Target, DNA-directed RNA polymerase subunit Rpo4 from the TACK group: MEKKIIKRPITMAEAKEILERINFEEADQIQKRTIDYLIKFTKIDSKKAQKIKERLIKEAELTEEEAIEVINIFPASIMELNTIIAGWKKIFSTEKKKLILNILKEEKSKGE

Starting antibody Fv, with heavy (HC) and light (LC) chains each numbered sequentially: VH: QVQLQHSGGGLEQPGGSLRISCAASGFTFSTSALSWVRQAPGKGLQWVSTITSGGGSTHYADSVRGRFTVSRDTSKNMVYLQMNSLRVEDTALYYCVKRADDNAFWGQGTLVTVSS VL: DIQMTQSPATLSVSPGETVTLSCRASQSVGNEVAWYRHKAGQAPMILVSGGSARASGAPARFSGSGYGTEFTLTITSLQSEDFAVYYCLQLLDDPRTFGQGTKVEVK

Predicted starting complex, target first:
Amino acid sequence: MEKKIIKRPITMAEAKEILERINFEEADQIQKRTIDYLIKFTKIDSKKAQKIKERLIKEAELTEEEAIEVINIFPASIMELNTIIAGWKKIFSTEKKKLILNILKEEKSKGE
Amino acid sequence: QVQLQHSGGGLEQPGGSLRISCAASGFTFSTSALSWVRQAPGKGLQWVSTITSGGGSTHYADSVRGRFTVSRDTSKNMVYLQMNSLRVEDTALYYCVKRADDNAFWGQGTLVTVSS
Amino acid sequence: DIQMTQSPATLSVSPGETVTLSCRASQSVGNEVAWYRHKAGQAPMILVSGGSARASGAPARFSGSGYGTEFTLTITSLQSEDFAVYYCLQLLDDPRTFGQGTKVEVK
């Protein structure tokens, strides 16, 4: 019987949530280092990250991978966002860049 | 195809009010920002106002802030510019503009004339 | 407000020539500049966005360059429809601002 393995990209927030379910005392050395990294560098919780991802795909027409990269870096300015976009070889209008930043800002500020 | 259809231009007196409209089709209106740009006779282009999709934020040039209001009706795919306290210097051809990533779409413009 | 200053104000040239138009921002706008051609009686046409990305539908003879405060538009092999007014526009900060325009006219 063939095992079905489904690979999908996830945000650091989702990875953090999954790994935090592991008993830390029983985690191996790689898992412990990964958990420590995610605690230090995850910018938002997984529920907000999922909502942002959905909005970036639907409203800004990003791919899932593009949306995840934006969420993980969490740019605060057009200049920071331009650094991310430079690797995608796509043309984005300034209006779309502002939309992306506004989605990040709006969803981060909910429930504060 | 992106289409931007203007209406509502005309003649008004200083201090008067006028509303101009832009009917949009051929793109996802609810997620798009739209702008008003104008050109006075013998002058260059001037950005007037933008309304964004996210949260309905509005932005204005200093020369019209407090007098003009941009709004949208998503159910009708309409953008409006309400122009109050009109001045002679508001006389211009007004364009509605939709920006795409690699292009920009302009209506043909609607003329607003403000004179005594 | 960010001021965009274009030069020259007017350029008299013959068809087929190569011309370069300049635009200077009063403070850095990164690459958030667009160029437009505006022929009398027609809506403006975007030529370049992001400082250097040619817009879809813009002829290949148009190219943009620049970053920060200094931007150029180059037109190679100028055609009859290119005798028009050209505007740069910064989109980084509100209020968004056009340059005053460069008129390209036939010699």

All structures and binding effects here come from computation rather than measurement.

## Trial 1

Problem: What does HC G54P+D101P do to the starting design?

Solution: The modelled interface deteriorates. In CDR-H3, HC Asp101 lies against target Ile91, Phe92 and Lys96, hydrogen-bonds to Ser93 and forms a salt bridge with Lys96. Proline cannot supply that polar chemistry, and in a changed pose it only grazes target Glu112. HC position 54 makes no lasting contact either way, so losing the aspartate is the likelier cause.

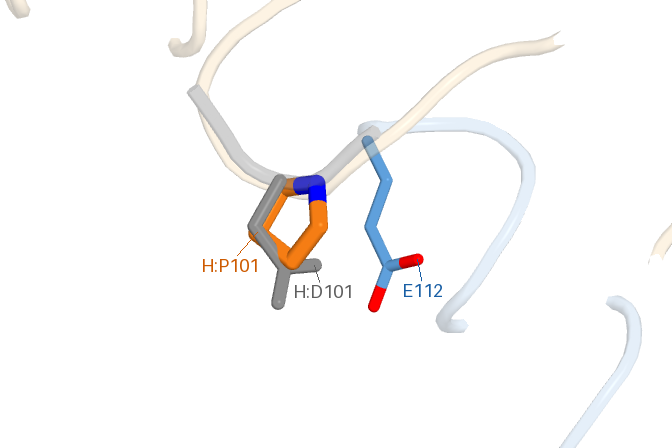
HC D101P near target Glu112, with the old binder laid onto the new pose; old side chains are gray, new ones orange and target residues blue. Only one of the repeated predictions is pictured each time, with dashes for its possible hydrogen bonds; the description keeps to bonds found in a majority of the models.

## Trial 2

Problem: How does HC D101Y+D102M with LC V29Y fare?

Solution: It scores far below the start, and the model cannot place it reliably. HC Asp101 loses its charge again, while bulkier residues replace HC Asp102, beside target Ile91, and LC Val29, which skims Met79. Their separate effects are unknown.

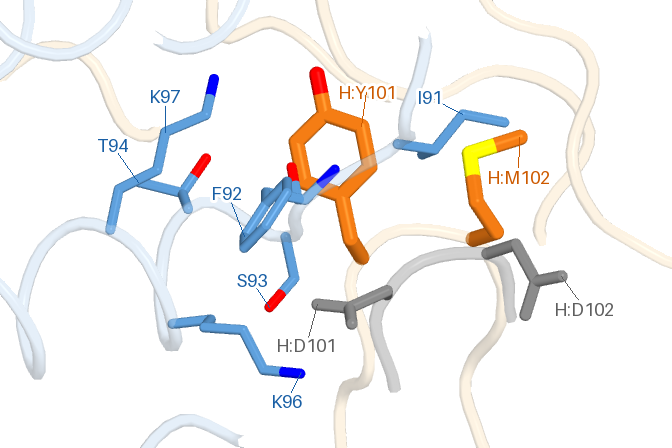
HC D101Y+D102M laid onto the earlier pose, near target Ile91, Ser93 and Lys96.

## Trial 3

Problem: What follows from LC A53N?

Solution: It is predicted to be harmless, with no real gain. Either side chain at this CDR-L2 position rests on target Ile91, whose hydrocarbon offers an amide no partner. HC Asp101 loses its hydrogen bond to the target's Ser93 side chain at no evident cost. The start remains the running best.

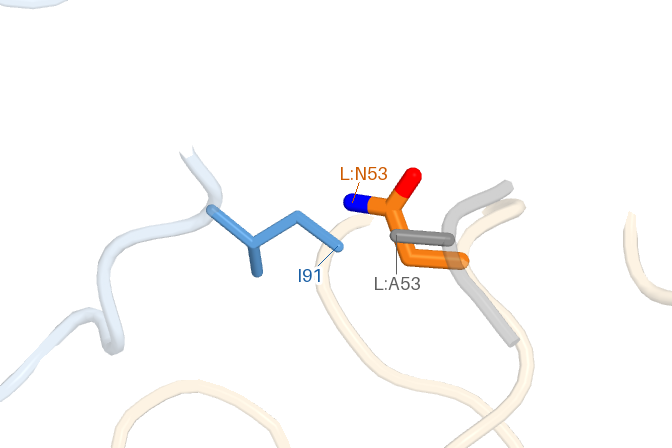
LC A53N beside target Ile91.

## Trial 4

Problem: What does HC D101L do alone?

Solution: It is predicted to be severely damaging, leaving no dependable pose. Leucine resembles aspartate in shape but can neither hydrogen-bond to target Ser93 nor pair with Lys96. This isolated substitution suggests that the site needs polar chemistry, despite the hydrophobic target residues Ile91 and Phe92 nearby.

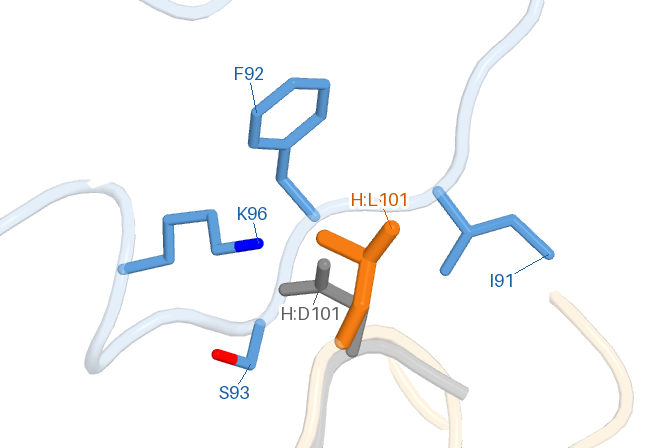
HC D101L laid onto the earlier pose, near target Ile91, Phe92, Ser93 and Lys96.

## Trial 5

Problem: How does HC R99P compare with the start?

Solution: The variant is expected to be a stronger binder and becomes the running best. In CDR-H3, HC Arg99 lies against target Ser93 and Glu95 without forming a salt bridge. Proline keeps the Glu95 contact and HC Ala33 now joins it, although HC Asp101 loses its bond to the Ser93 side chain. A compact, rigid residue may let Glu95 settle closer.

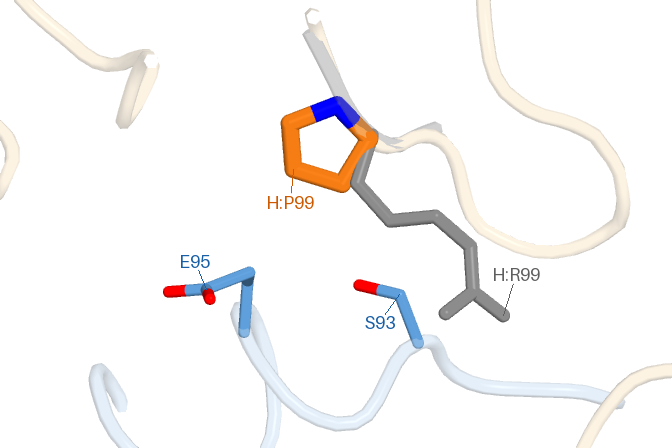
HC R99P with target Ser93 and Glu95.

## Trial 6

Problem: What is the effect of HC G56S?

Solution: It scores level with the running best and is not kept. The CDR-H2 glycine has no regular partner, and serine only brushes target Glu106, suggesting a peripheral position. LC Arg96 gains packing against target Glu95 without apparent benefit.

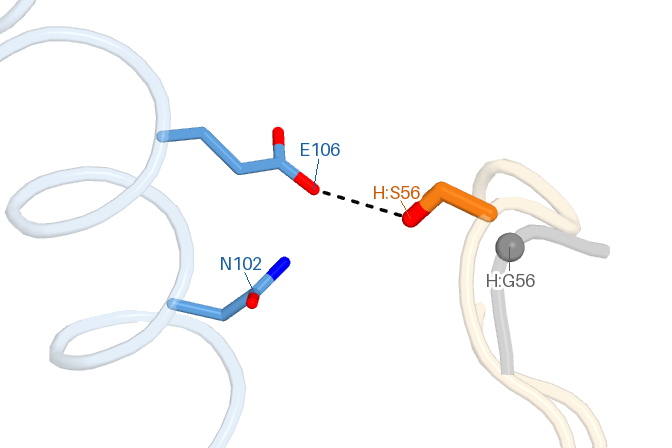
HC G56S near target Asn102 and Glu106.

## Trial 7

Problem: What happens with HC P99Y?

Solution: This is predicted to be harmful. Tyrosine contacts target Glu95 just as proline does, so the contacts do not explain the decline. The larger ring may fit less well, or the loop may miss proline's rigidity.

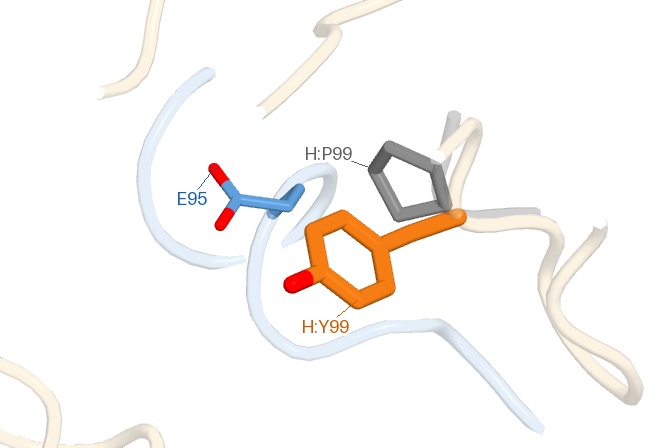
HC P99Y against target Glu95.

## Trial 8

Problem: How does HC S53I with LC L92A+R96Y perform?

Solution: A much weaker binder is expected, with no trustworthy pose. In CDR-L3, alanine shortens LC Leu92, which covers target Ile78, and tyrosine removes the salt bridge from LC Arg96 to Glu95. HC Ser53 only skirts target Leu99, making the LC substitutions likelier culprits, though neither is isolated.

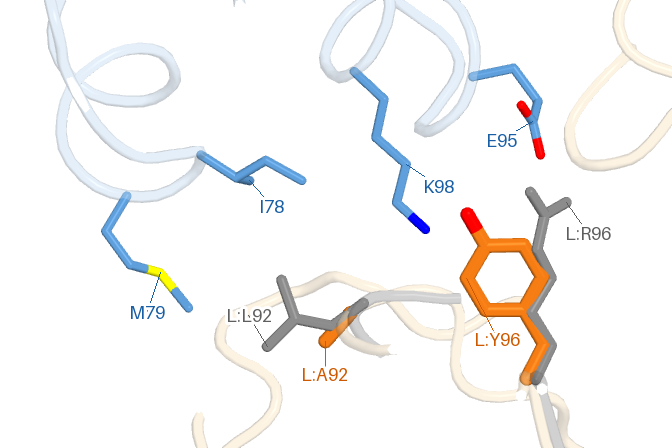
LC L92A+R96Y laid onto the earlier pose, near target Ile78, Glu95 and Lys98.

## Trial 9

Problem: What comes of HC S53G+P99N with LC A53R?

Solution: The modelled interface deteriorates sharply. Yet HC Asn99 adds a hydrogen bond to target Glu95, HC Asp101 regains its bond to Ser93, LC Arg53 keeps the Ile91 contact and HC Gly53 still skims Leu99. LC Asn31 does lose its hydrogen bond to target Asn82, but the contacts hardly explain so large a drop. Added hydrogen bonds do not guarantee a better prediction.

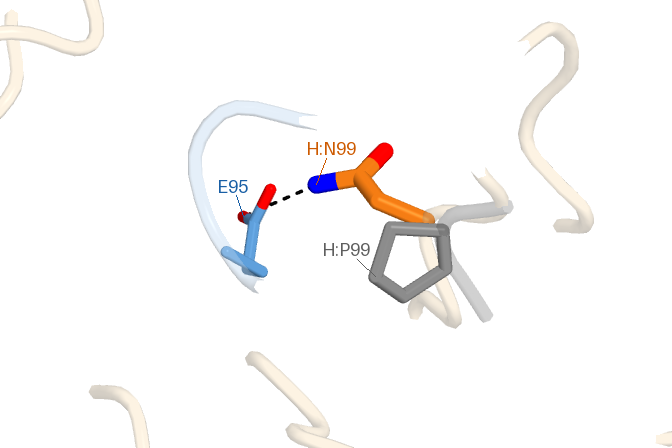
HC P99N beside target Glu95.

## Trial 10

Problem: What does HC T31Y+D102N do?

Solution: The pair is predicted to be advantageous and is carried forward. In CDR-H1, HC Thr31 only grazes target Glu59, whereas tyrosine reaches along that helix, resting on Lys58 and Glu59 and hydrogen-bonding to Lys58. HC Asn102 sits more closely on target Ile91 than the aspartate does, perhaps because a neutral amide is easier to bury. Either substitution could supply the gain.

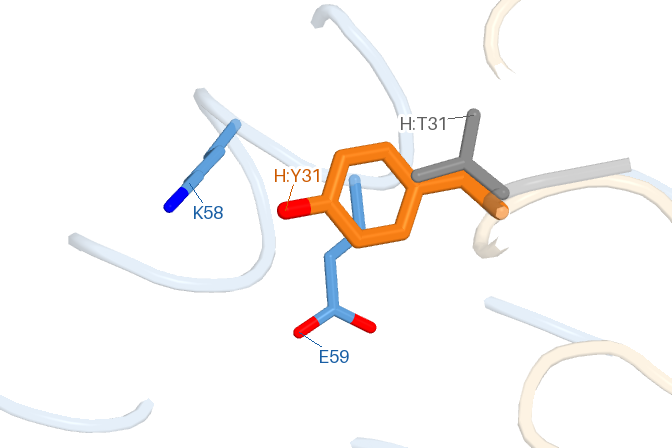
HC T31Y with target Lys58 and Glu59.

## Trial 11

Problem: How does HC Y31T+P99E with LC R96D compare?

Solution: It scores far below the running best. LC Asp96 forms a salt bridge with target Lys98, but the arginine's bridge to Glu95 is gone. HC Glu99 hydrogen-bonds to the backbone of target Thr94 and Glu95 while bringing negative charge close to Glu95. HC Thr31 gives up the Lys58 contacts. Repulsion around Glu95 plausibly contributes.

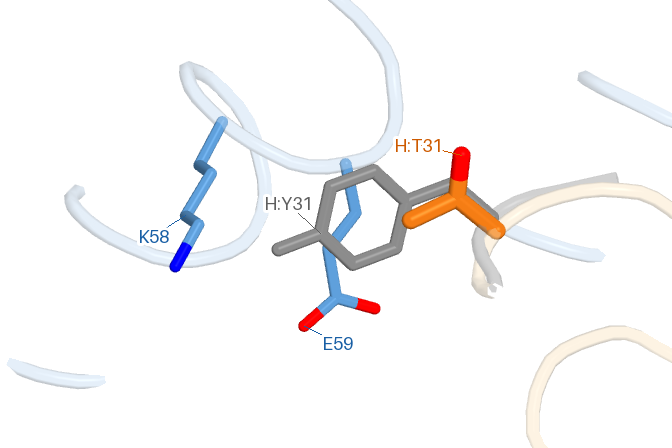
HC Y31T with target Lys58 and Glu59.

## Trial 12

Problem: What results from HC N102M with LC R96N?

Solution: The pair is predicted to be very harmful, and its placement is uncertain. Methionine replaces the amide on target Ile91. Asparagine at LC position 96 removes a positive charge near target Lys98, but also the salt bridge to Glu95. That bridge may outweigh the repulsion, though methionine could share the blame.

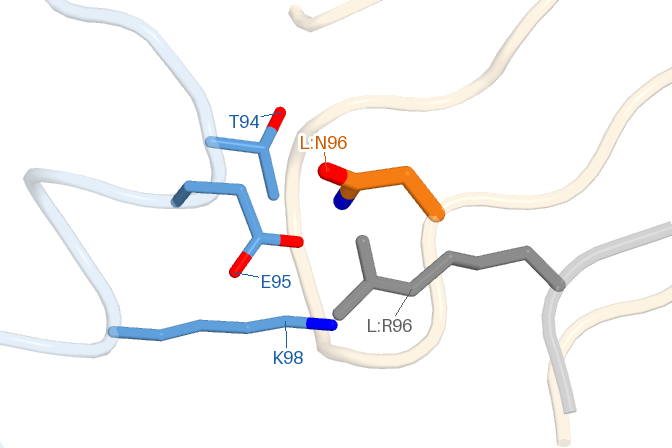
LC R96N laid onto the earlier pose, near target Thr94, Glu95 and Lys98.

## Trial 13

Problem: What about HC A33Y+D101Y with LC L92H?

Solution: The variant is expected to bind far more weakly, and no convincing pose emerges. Tyrosine may crowd target Glu95 where HC Ala33 fits, and histidine puts a polar ring where LC Leu92 meets Ile78. Losing HC Asp101 and its bonds to target Ser93 and Lys96 could suffice, judging from trial 4.

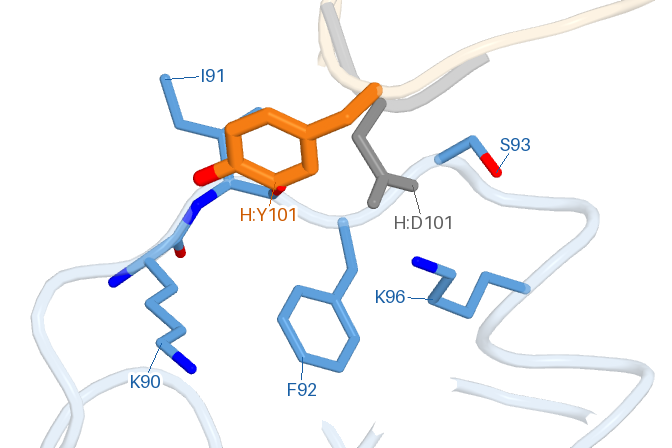
HC D101Y laid onto the earlier pose, near target Phe92, Ser93 and Lys96.

## Trial 14

Problem: How does HC P99K+A100D with LC D93E fare?

Solution: It scores far below the running best and cannot be positioned with confidence. Lysine might seem to suit target Glu95, but arginine here already scores below proline. HC Ala100 and LC Asp93 have only glancing contacts, with target Ser93 and Lys98 respectively. An altered CDR-H3 shape is one possible cause.

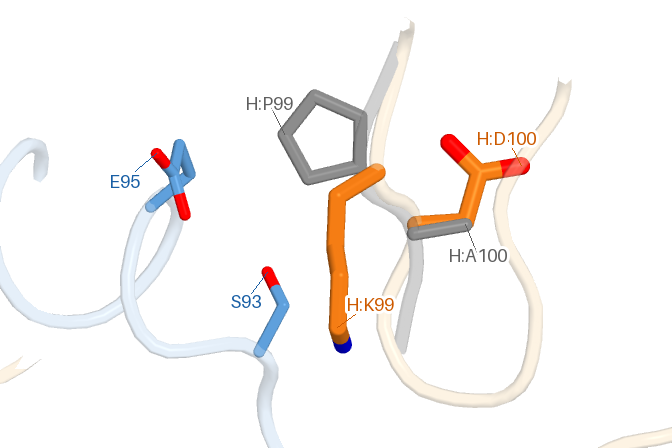
HC P99K+A100D near target Ser93 and Glu95.

## Trial 15

Problem: What is the effect of HC Y31T+S53G with LC L91E?

Solution: The modelled interface deteriorates. LC Glu91 retains leucine's contact with target Thr94 and its backbone hydrogen bond to Lys98. HC Thr31, however, loses tyrosine's hold on target Lys58 and Glu59, and HC Gly53 slips away from Leu99. These losses, or burial of the new charge, may outweigh a contact gained between HC Asp101 and target Ile91.

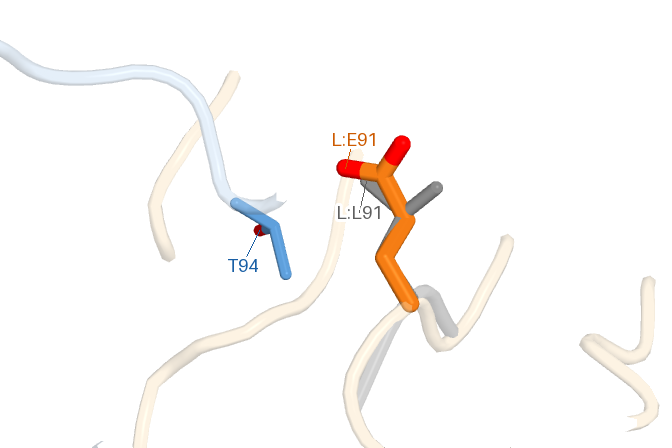
LC L91E beside target Thr94.

## Trial 16

Problem: What follows from HC Y31G with LC L92Y+D93E?

Solution: The set is predicted to be highly damaging, with no reliable pose. Glycine removes the side chain that reaches target Lys58 and Glu59. Tyrosine may be too bulky where LC Leu92 meets target Ile78 and bonds through its backbone to Lys98, and glutamate lengthens its neighbor. No single cause can be assigned.

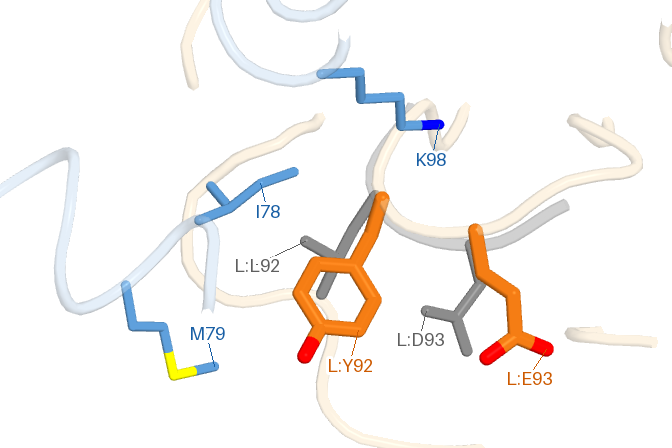
LC L92Y+D93E near target Ile78, Met79 and Lys98.

## Trial 17

Problem: How does HC Y31R with LC N31Q+A53Y perform?

Solution: The modelled interface improves, giving a new running best. HC Arg31 leaves target Glu59, hydrogen-bonds to the Lys58 backbone and forms a salt bridge with Glu61 in the adjoining loop. The longer LC Gln31 settles against target Asn82, which asparagine only brushes, and LC Tyr53 keeps the Ile91 contact. HC Asp101 trades packing on target Lys96 for Ile91 but keeps its salt bridge. The new charge pair is a plausible contributor, though no substitution is isolated.

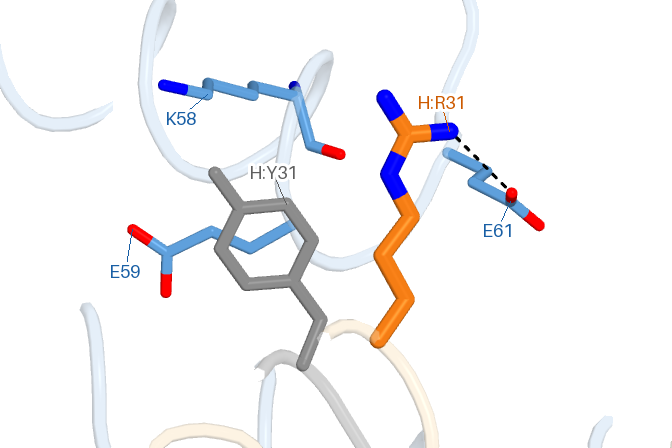
HC Y31R with target Lys58, Glu59 and Glu61.

## Trial 18

Problem: What does LC E32L do?

Solution: It yields a much weaker predicted binder whose pose is unresolved. In CDR-L1, LC Glu32 lies against target Ile78 and Thr94, hydrogen-bonds to Asn82 and Thr94, and pairs with Lys97. Leucine could offer packing but none of those bonds, which suggests that the carboxylate anchors the site.

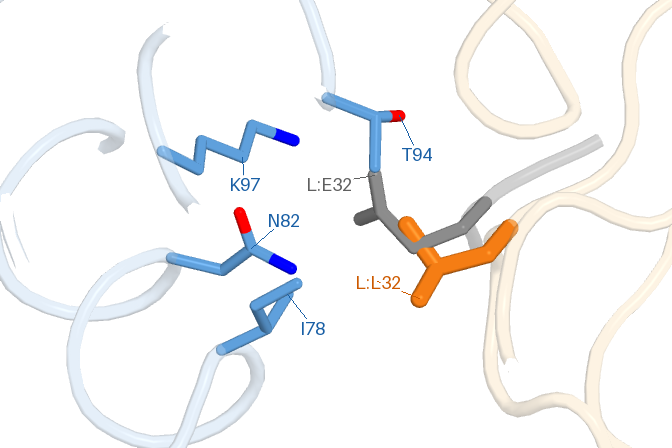
LC E32L laid onto the earlier pose, near target Ile78, Asn82, Thr94 and Lys97.

## What the target wants

The overall best design comes from trial 17 and carries HC T31R+R99P+D102N with LC N31Q+A53Y. It scores far above the start, with a confidently predicted interface.

Final sequence: VH: QVQLQHSGGGLEQPGGSLRISCAASGFTFSRSALSWVRQAPGKGLQWVSTITSGGGSTHYADSVRGRFTVSRDTSKNMVYLQMNSLRVEDTALYYCVKPADNNAFWGQGTLVTVSS VL: DIQMTQSPATLSVSPGETVTLSCRASQSVGQEVAWYRHKAGQAPMILVSGGSYRASGAPARFSGSGYGTEFTLTITSLQSEDFAVYYCLQLLDDPRTFGQGTKVEVK

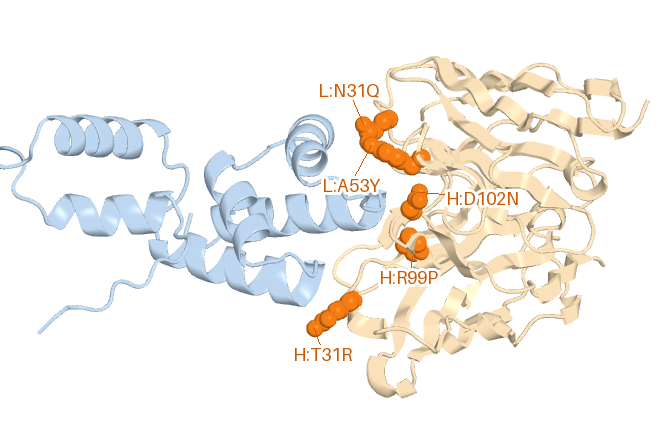
The final complex, with the target pale blue, the binder pale orange and side chains that differ from the start as orange spheres.

The predictions favor a binder that matches the polar and charged groups from target Ser93 to Lys98. The clearest needs are acidic: HC Asp101 for Ser93 and Lys96, and LC Glu32 for Asn82, Thr94 and Lys97. Target Glu95 appears to prefer compact HC Pro99 and Ala33 beside it, with LC Arg96 supplying the opposite charge. Target Lys98 pairs with LC Asp94 and bonds to the backbones of LC Leu91 and Leu92, whose side chains cover Thr94 and Ile78.

With less certainty, since they arrive in combination, the predictions favor a long hydrogen-bond donor at HC position 31 for target Lys58 and Glu61, neutral HC Asn102 and aromatic LC Tyr53 against Ile91, and LC Gln31 against Asn82. They disfavor hydrophobic replacements for either acidic anchor and larger residues at HC position 99. Every variant that replaces LC Leu92 or Arg96 also scores far lower, though always alongside other substitutions.